# Shaping a nanobody against a nuclear transport factor 2 family protein

The surface this nanobody covers spans helices and strands of a nuclear transport factor 2 family protein from Cyclobacteriaceae, mixing aromatic, aliphatic and charged side chains. All structures and outcomes here are computed predictions, and none has been checked by experiment.

Target: MNQTQKQIASDFSLGNFAEVFEYMADNIRWEIIGEQTLEGKEMVKTHCQNIATYFQSVSTDFKIHQTIEENGKVAIIGLGEFIREGKTVSKISACDVYQFDSENKISSISSYCIEVFKTKNP

Starting nanobody: QVQLQESGGGLVQAGGSLRLSCAASGNIYDYIAMGWYRQAPGKEREFVAGIVLTGTKYADSVKGRFTISRDNAKNTVYLQMNSLKPEDTAVYYCAALDLLRRAFYWGQGTQVTVSS

Predicted complex (target, then binder):
């Protein structure tokens, strides 16, 4: 069963990367605005695997608030929280913008992340 | 935005120990995951050990010999390497992950050479 563009984008933004690898174009570009740019499917896949190495032992929560799609583009808008000892210590407002190609594969991702809350170090 | 500075590499005899340090600077907070990767000549960079807050993970090849720890007050991560083997010879890279931004930062690397 083929995944919709909306579902593919949602899986990536939620960190379910394994579900997305087959839907990445060979020349995919992931630009994390203000931080770094990743070029090519192998570089993006390796980056995702490195992220996943850490996920199992951390308390983070990402909730999608809105999804917008039009003409092969999907925007996933949500809020990410890093939680320590039952308390939110930081929040990031995020928008991930996806471009799909004619083969229903992601050709680009632009991630805009704005910190909206952070506690000071103790 | 994390800047990483590694130290502690060097030459050591098989069976010996080394302690690597990685000092993080800039605006680092508890949400940054930190860890160590290594790259031997002719091989791909591989995961060694990782830590966020209190969770740790180790590659199978180093379990029981290497210990990762973190001093949050100093924003520093340590890798204690015991019972070193020639196959541990590699450039060791400190890595930091901003889990919310999904941005991954690398240090410049420090050479560890284990002679038989």
């Amino acid at each position: 069963m083929n995944q919709t563009q909306k579902q593919i984008a949602s899986d990536f933004s939620l960190g379910n990367f394994a579900e997305v690898f087959e839907y990445m174009a060979d020349n995919i570009r992931w630009e994390i605005i203000g931080e770094q740019t990743l070029e090519g499917k192998e570089m993006v896949k390796t980056h995702c695997q490195n992220i996943a190495t850490y996920f199992q032992s951390v308390s983070t929560d990402f909730k999608i608030h809105q999804t917008i799609e039009e003409n092969g583009k999907v925007a996933i808008i949500g809020l990410g929280e890093f939680i320590r000892e039952g308390k939110t210590v930081s929040k990031i407002s995020a928008c991930d913008v996806y471009q799909f190609d004619s083969e229903n594969k992601i050709s680009s991702i632009s991630s805009y992340c704005i910190e909206v809350f952070k506690t000071k170090n103790p | 935005q994390v800047q990483l500075q590694e130290s502690g590499g060097g030459l050591v005899q098989a069976g010996g120990s080394l302690r690597l340090s990685c000092a993080a600077s800039g605006n680092i907070y508890d949400y940054i995951a930190m860890g160590w990767y290594r790259q031997a000549p002719g091989k791909e960079r591989e995961f060694v050990a990782g830590i966020v807050l209190t969770g740790t993970k180790y590659a199978d090849s180093v379990k029981g010999r290497f210990t990762i720890s973190r001093d949050n007050a100093k924003n520093t991560v340590y890798l204690q390497m015991n019972s070193l083997k020639p196959e541990d010879t590699a450039v060791y890279y400190c890595a930091a992950l901003d889990l919310l931004r999904r941005a991954f930062y690398w240090g410049q690397g420090t050479q560890v050479t284990v002679s038989s």

Numbering runs sequentially along each chain rather than following an antibody scheme. Every substitution is in the binder, and each variant is built on and compared with the best design so far.

## Tyr29Glu + Ala103Gln

Q: Tyr29 in CDR1 rests against the target's Lys118, and Ala103 in CDR3 against its Glu35. Is predicted binding gained or reduced with Tyr29Glu + Ala103Gln?

A: Sharply reduced. No reliable binding arrangement emerges. Glutamine may crowd a space suited to alanine, but the two effects cannot be separated.

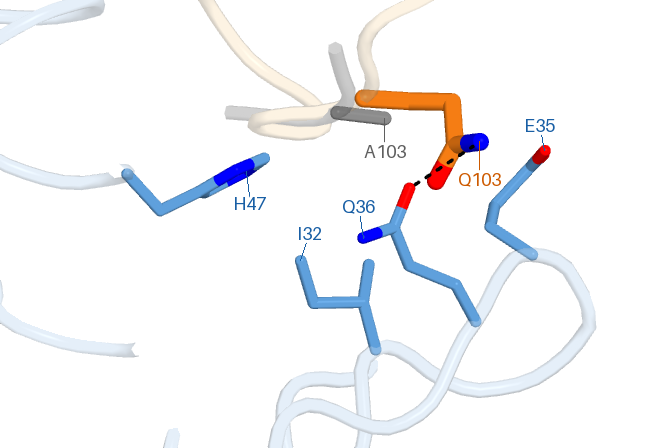
Ala103Gln near target Ile32, Glu35, Gln36 and His47, with the old side chain gray, the new one orange and target residues blue. Throughout, dashed lines are the polar contacts of just the one model drawn; the text goes by what most predictions agree on, which may be fewer bonds.

## Leu99Val + Arg101Tyr

Q: In CDR3, Leu99 touches target Phe55 and Val58, while Arg101 meets Cys113 and forms a salt bridge with Glu35. Would Leu99Val + Arg101Tyr be worth keeping for predicted binding?

A: No, it declines. Val99 no longer reaches the target's Val58. Tyr101 lies against target Glu35, Ile92 and Cys113 but offers no salt bridge. Either lost reach or lost charge could be responsible.

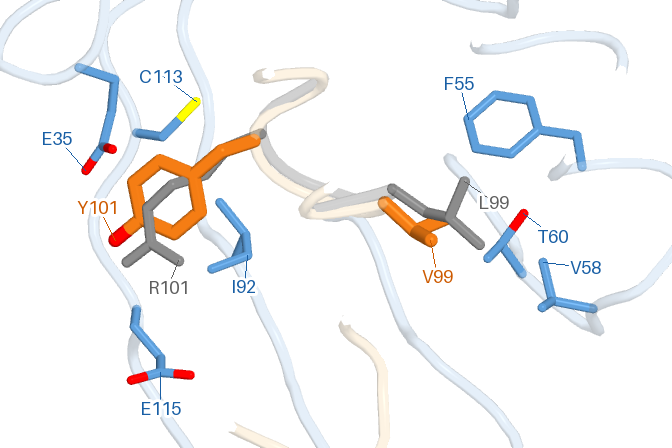
Leu99Val and Arg101Tyr with target Glu35, Phe55, Val58, Ile92 and Cys113.

## Tyr29His + Arg102Gly

Q: Tyr29 contacts target Lys118. Arg102 in CDR3 lies against target Trp30 and Ile51, pairs with Asp96 and makes a backbone hydrogen bond to His47. Which is predicted to bind more tightly, Tyr29His + Arg102Gly or the best design so far?

A: The best design so far. His29 has no lasting contact, Gly102 keeps only the backbone bond, and framework contacts with target Asn50 and Thr53 disappear. Losing arginine's bulk and charge is a plausible cause.

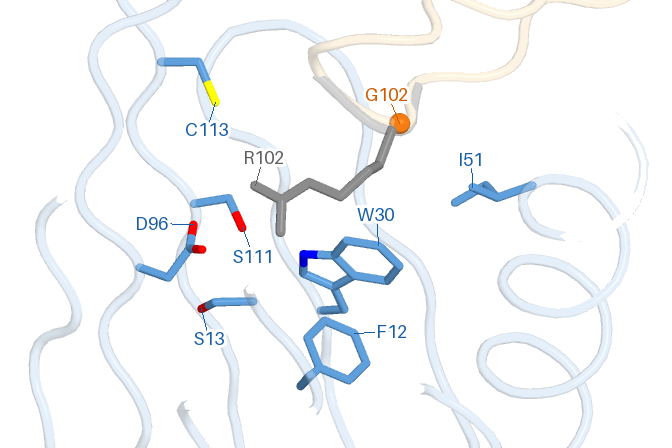
Arg102Gly with target Trp30, Ile51 and Asp96.

## Val52Phe

Q: Val52 in CDR2 touches the target's Val58. Is Val52Phe predicted to bind more tightly?

A: No, it is essentially unchanged. The ring keeps that contact and adds target Phe82, so there appears to be room here but little reward for filling it. Valine stays.

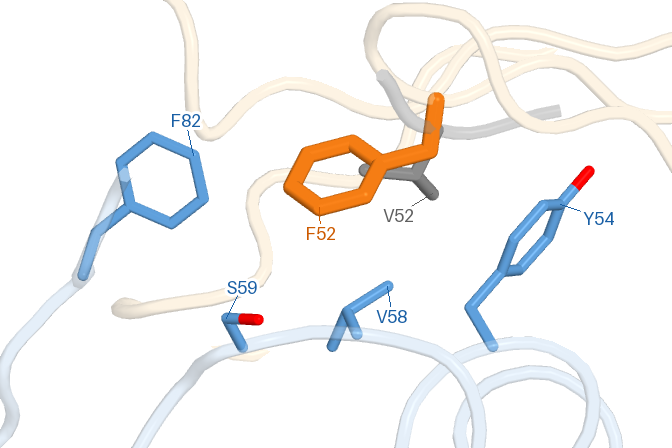
Val52Phe with target Tyr54, Val58 and Phe82.

## Asp30Phe

Q: Asp30 in CDR1 forms a salt bridge with target Arg84. Does Asp30Phe leave predicted binding better or worse?

A: Neither; it looks about equal. Phe30 trades the bridge for contact with target Val89, Lys118, Thr119 and Pro122, which may offset the loss. Aspartate stays.

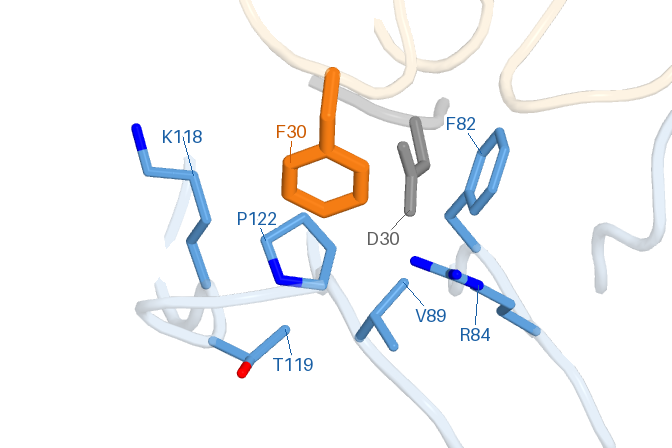
Asp30Phe with target Arg84, Val89, Lys118, Thr119 and Pro122.

## Tyr105Trp

Q: Tyr105 in CDR3 hydrogen-bonds to target Glu35. Is predicted binding gained or reduced with Tyr105Trp?

A: Neither. Tryptophan only grazes that glutamate, suggesting the hydrogen bond contributes little. Tyrosine stays.

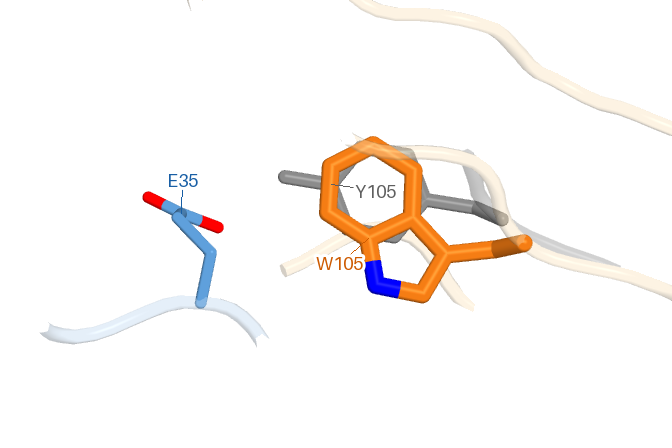
Tyr105Trp beside target Glu35.

## Leu97Tyr

Q: Leu97 in CDR3 sits against the target's helical Ile51 and Tyr54. Would adopting Leu97Tyr help predicted binding?

A: No, it falls steeply, and the binder has no dependable placement. A rigid, hydroxyl-tipped ring probably fits poorly against this helix.

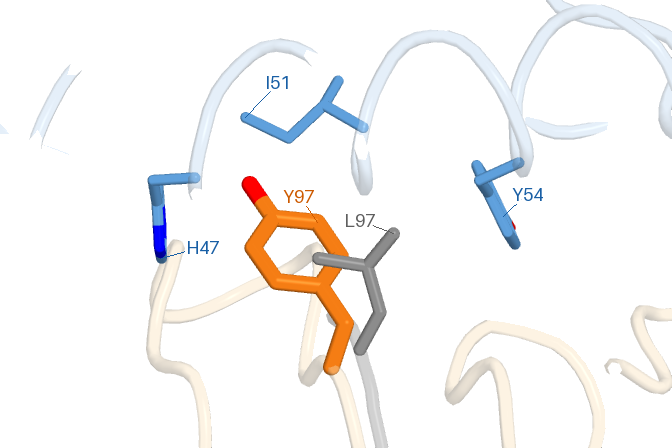
Leu97Tyr with target His47, Ile51 and Tyr54.

## Val52Ile + Gly55Pro + Arg102Asp

Q: Val52 touches target Val58, Gly55 in CDR2 has no consistent partner, and Arg102 engages target Trp30, His47, Ile51 and Asp96. Which is expected to bind more tightly, Val52Ile + Gly55Pro + Arg102Asp or the best design so far?

A: The best design so far, by a wide margin. The variant yields no convincing complex. Aspartate could repel the target's Asp96, though proline might also distort CDR2.

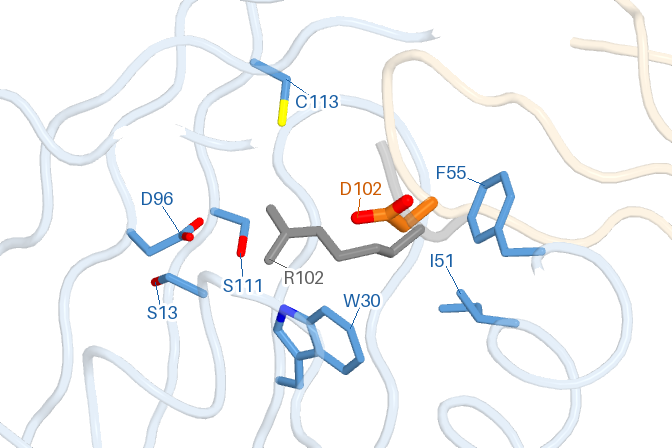
Arg102Asp with target Trp30, Ile51 and Asp96.

## Asp30Phe + Leu100Ser + Ala103Phe

Q: Asp30 pairs with target Arg84, Leu100 in CDR3 covers target Gly80, Glu81 and Ile92, and Ala103 meets target Glu35. Is Asp30Phe + Leu100Ser + Ala103Phe predicted to bind more tightly?

A: No, far more weakly, with no trustworthy binding mode. Asp30Phe was neutral alone, so suspicion falls on lost hydrophobic surface at 100, added bulk at 103, or both.

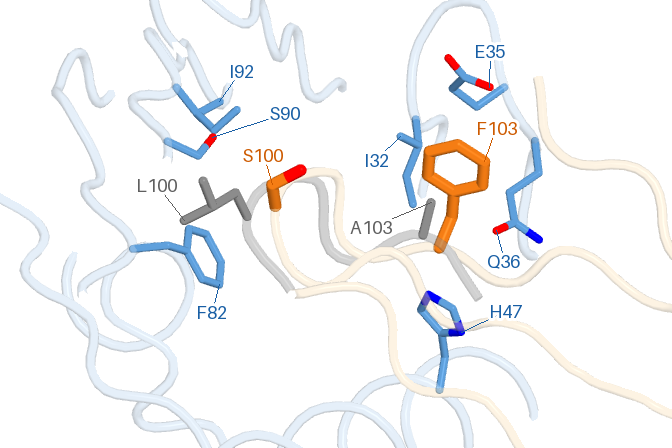
Leu100Ser and Ala103Phe with target Glu35, Gln36, Phe82 and Ile92.

## Asp30Gly + Gly35Lys + Phe104Tyr

Q: Asp30 pairs with target Arg84, and Gly35 in CDR1 skims target Tyr54. Phe104 in CDR3 touches target His47, Asn50 and Tyr54, with a backbone bond to Gln36. Does Asp30Gly + Gly35Lys + Phe104Tyr leave predicted binding better or worse?

A: Much worse, and the binder's position becomes uncertain. A long, charged lysine may not fit where glycine sat, but no single cause is established.

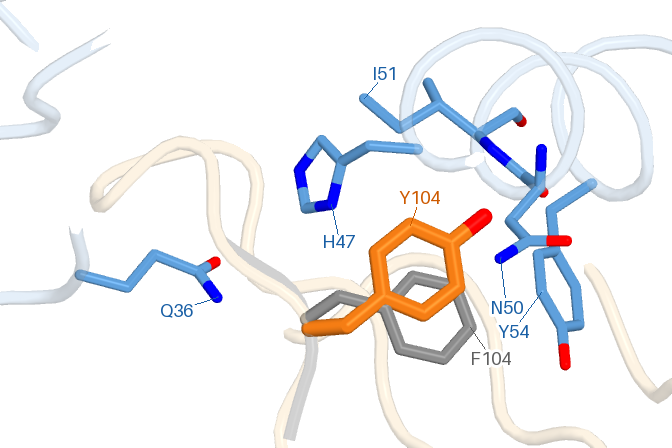
Phe104Tyr, laid onto the earlier design's pose, with target Gln36, His47, Asn50 and Tyr54.

## Tyr29Arg + Gly55Arg + Leu97Ile

Q: Tyr29 leans on target Lys118, Gly55 lacks a regular contact, and Leu97 touches target Ile51 and Tyr54. Is predicted binding gained or reduced with Tyr29Arg + Gly55Arg + Leu97Ile?

A: Gained, and all three substitutions carry forward. Arg29 bonds to target Ser90 and pairs with Glu115, despite the like charge of nearby Lys118. Arg55 reaches target Ser57, while Ile97 keeps target Tyr54. The new contacts may outweigh a few lost along CDR3, but no one substitution can take the credit.

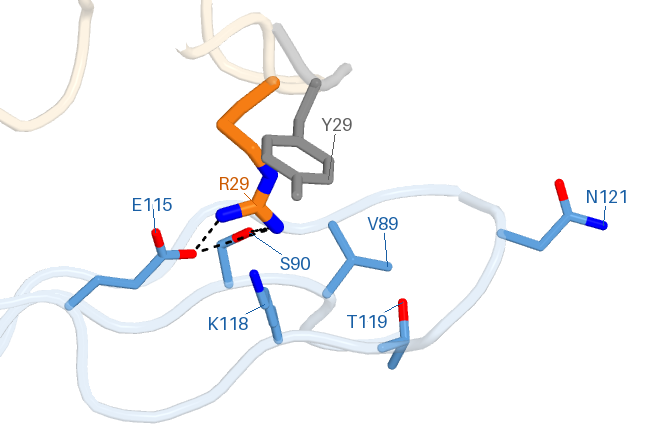
Tyr29Arg with target Ser90, Glu115 and Lys118.

## Arg29Leu + Phe104Ile

Q: Arg29 engages target Ser90, Glu115 and Lys118. Phe104 now touches target Asn50 and keeps its backbone bond to Gln36. Would Arg29Leu + Phe104Ile be worth keeping for predicted binding?

A: Yes, it improves, and both are kept. Leu29 merely brushes target Lys118. Ile104 retains the backbone bond and nestles against target His47, Asn50 and Ile51, while binder Ile97 and Arg102 regain contact with Ile51. A closer fit on the helix or relief of charge repulsion could explain the gain.

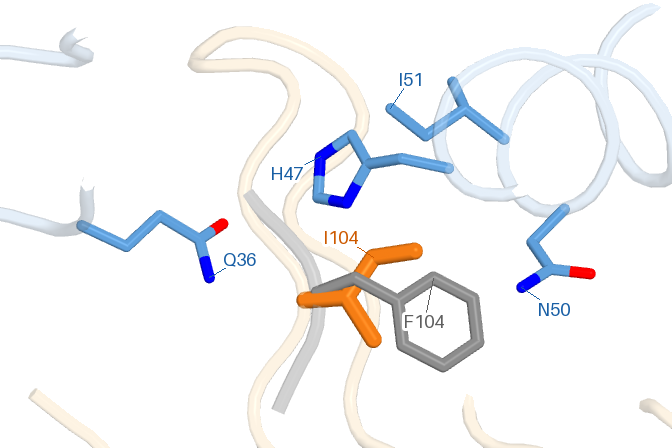
Phe104Ile with target Gln36, His47, Asn50 and Ile51.

## Ala33Phe

Q: Ala33 in CDR1 sits against target Tyr54. Which is predicted to bind more tightly, Ala33Phe or the best design so far?

A: The best design so far, by a long way. Phe33 still touches that tyrosine, but binder Tyr31 loses target Phe82, Ser90 and Glu115. The bulky ring seems to displace CDR1, and new contacts elsewhere do not compensate.

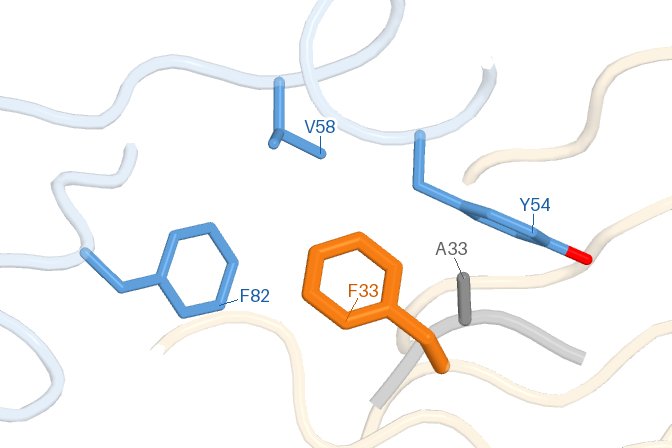
Ala33Phe with target Tyr54, Val58 and Phe82.

## Tyr31His + Ile97Phe

Q: Tyr31 in CDR1 lies against target Phe82 and Ser90 and hydrogen-bonds to Glu115. Ile97 touches target Ile51 and Tyr54. Is Tyr31His + Ile97Phe predicted to bind more tightly?

A: No, much more weakly. His31 retains only target Phe82, and Phe97 exchanges target Ile51 for Asn50. Together with Leu97Tyr, this suggests rings suit position 97 poorly, although the losses at 31 may also matter.

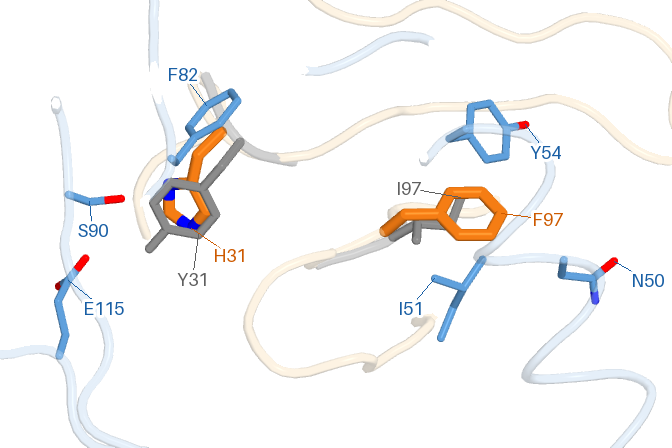
Tyr31His and Ile97Phe with target Asn50, Ile51, Tyr54, Phe82, Ser90 and Glu115.

## Leu29Asp

Q: Leu29 makes only glancing contact with target Lys118. Does Leu29Asp leave predicted binding better or worse?

A: Better, and it is kept. Asp29 forms a salt bridge with the lysine, and binder Ala103 regains target Glu35. Charge pairing is the likely benefit. The earlier Glu29 variant also had an acid here, but it was longer and came with Ala103Gln.

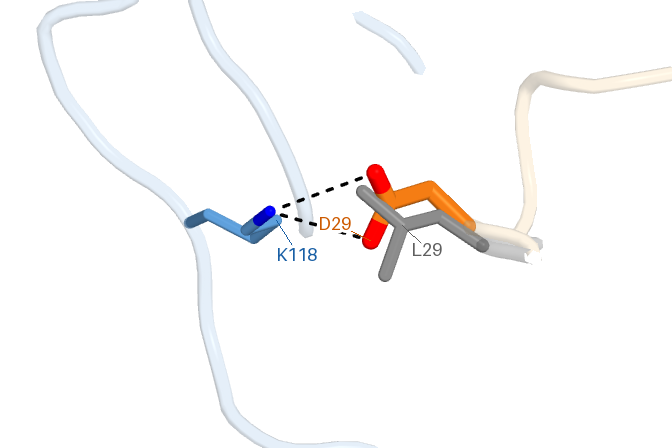
Leu29Asp beside target Lys118.

## Asp29Ser + Ile32Asp + Arg102Ser

Q: Asp29 pairs with target Lys118, Ile32 in CDR1 has no stable contact, and Arg102 engages target Trp30, His47, Ile51 and Asp96. Is predicted binding gained or reduced with Asp29Ser + Ile32Asp + Arg102Ser?

A: Greatly reduced. Ser102 loses target Ile51 and Asp96. CDR1 rearranges: Asp32 takes over target Lys118, Ser29 bonds to target Asn121, and binder Asp30 gives up target Arg84. Both loops may contribute, though every variant lacking Arg102 has fared worse.

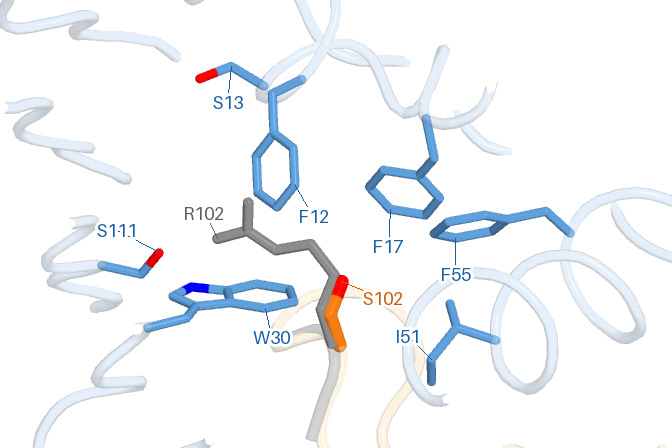
Arg102Ser with target Phe12, Ser13, Trp30 and Ile51.

## Arg101Glu + Ile104Val

Q: Arg101 pairs with target Glu35 and touches Cys113. Ile104 contacts target His47 and Ile51, with a backbone bond to Gln36. Would adopting Arg101Glu + Ile104Val help predicted binding?

A: No, it drops heavily. Glu101 puts negative charge beside the target's Glu35, and the shorter Val104 loses target Ile51. Repulsion and looser packing probably combine.

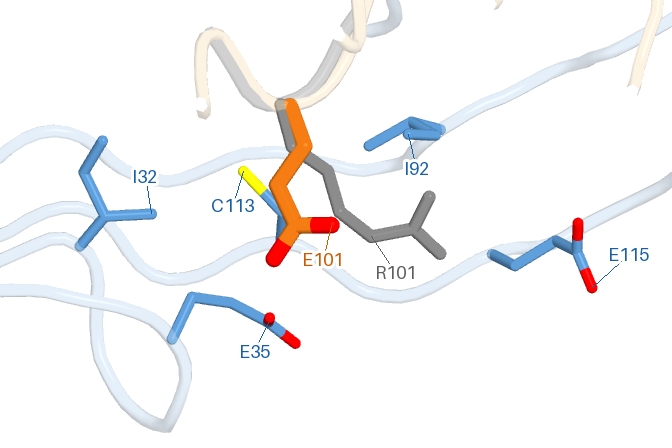
Arg101Glu with target Glu35, Ile92 and Cys113.

## What this target wants from a binder

The best design overall carries Tyr29Asp + Gly55Arg + Leu97Ile + Phe104Ile. It is predicted to bind far better than the start, with a confidently modelled interface.

Final nanobody: QVQLQESGGGLVQAGGSLRLSCAASGNIDDYIAMGWYRQAPGKEREFVAGIVLTRTKYADSVKGRFTISRDNAKNTVYLQMNSLKPEDTAVYYCAAIDLLRRAIYWGQGTQVTVSS

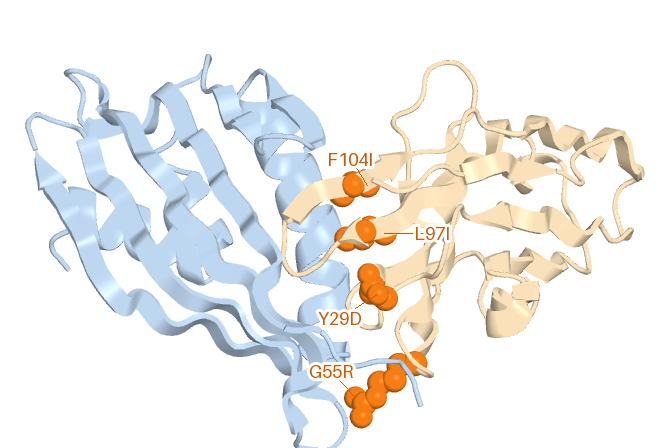
The whole final complex, with the target pale blue, the binder pale orange and side chains that differ from the start as orange spheres.

The predictions favor aliphatic CDR3 side chains on the target's hydrophobic surface: Ile97 and Ile104 around target Ile51, Leu99 against target Tyr54 and Val58, and Leu100 against target Phe82 and Ile92. They also favor matched charges, with binder Arg101 facing Glu35, Arg102 facing Asp96 and Asp29 facing Lys118. Binder Tyr31 supplies a ring for target Phe82 and a hydroxyl for Glu115, and Arg55 reaches target Ser57. Of these choices, only Asp29 is supported by a gain from a lone substitution.

Binder positions 30, 52 and 105 tolerate the aromatic replacements tried singly, without predicted benefit. The predictions argue most directly against phenylalanine at 33 and tyrosine at 97. Combined variants also caution against enlarging binder positions 35 or 103, shortening 99, 100 or 104, and removing or reversing the positive charges at 101 and 102.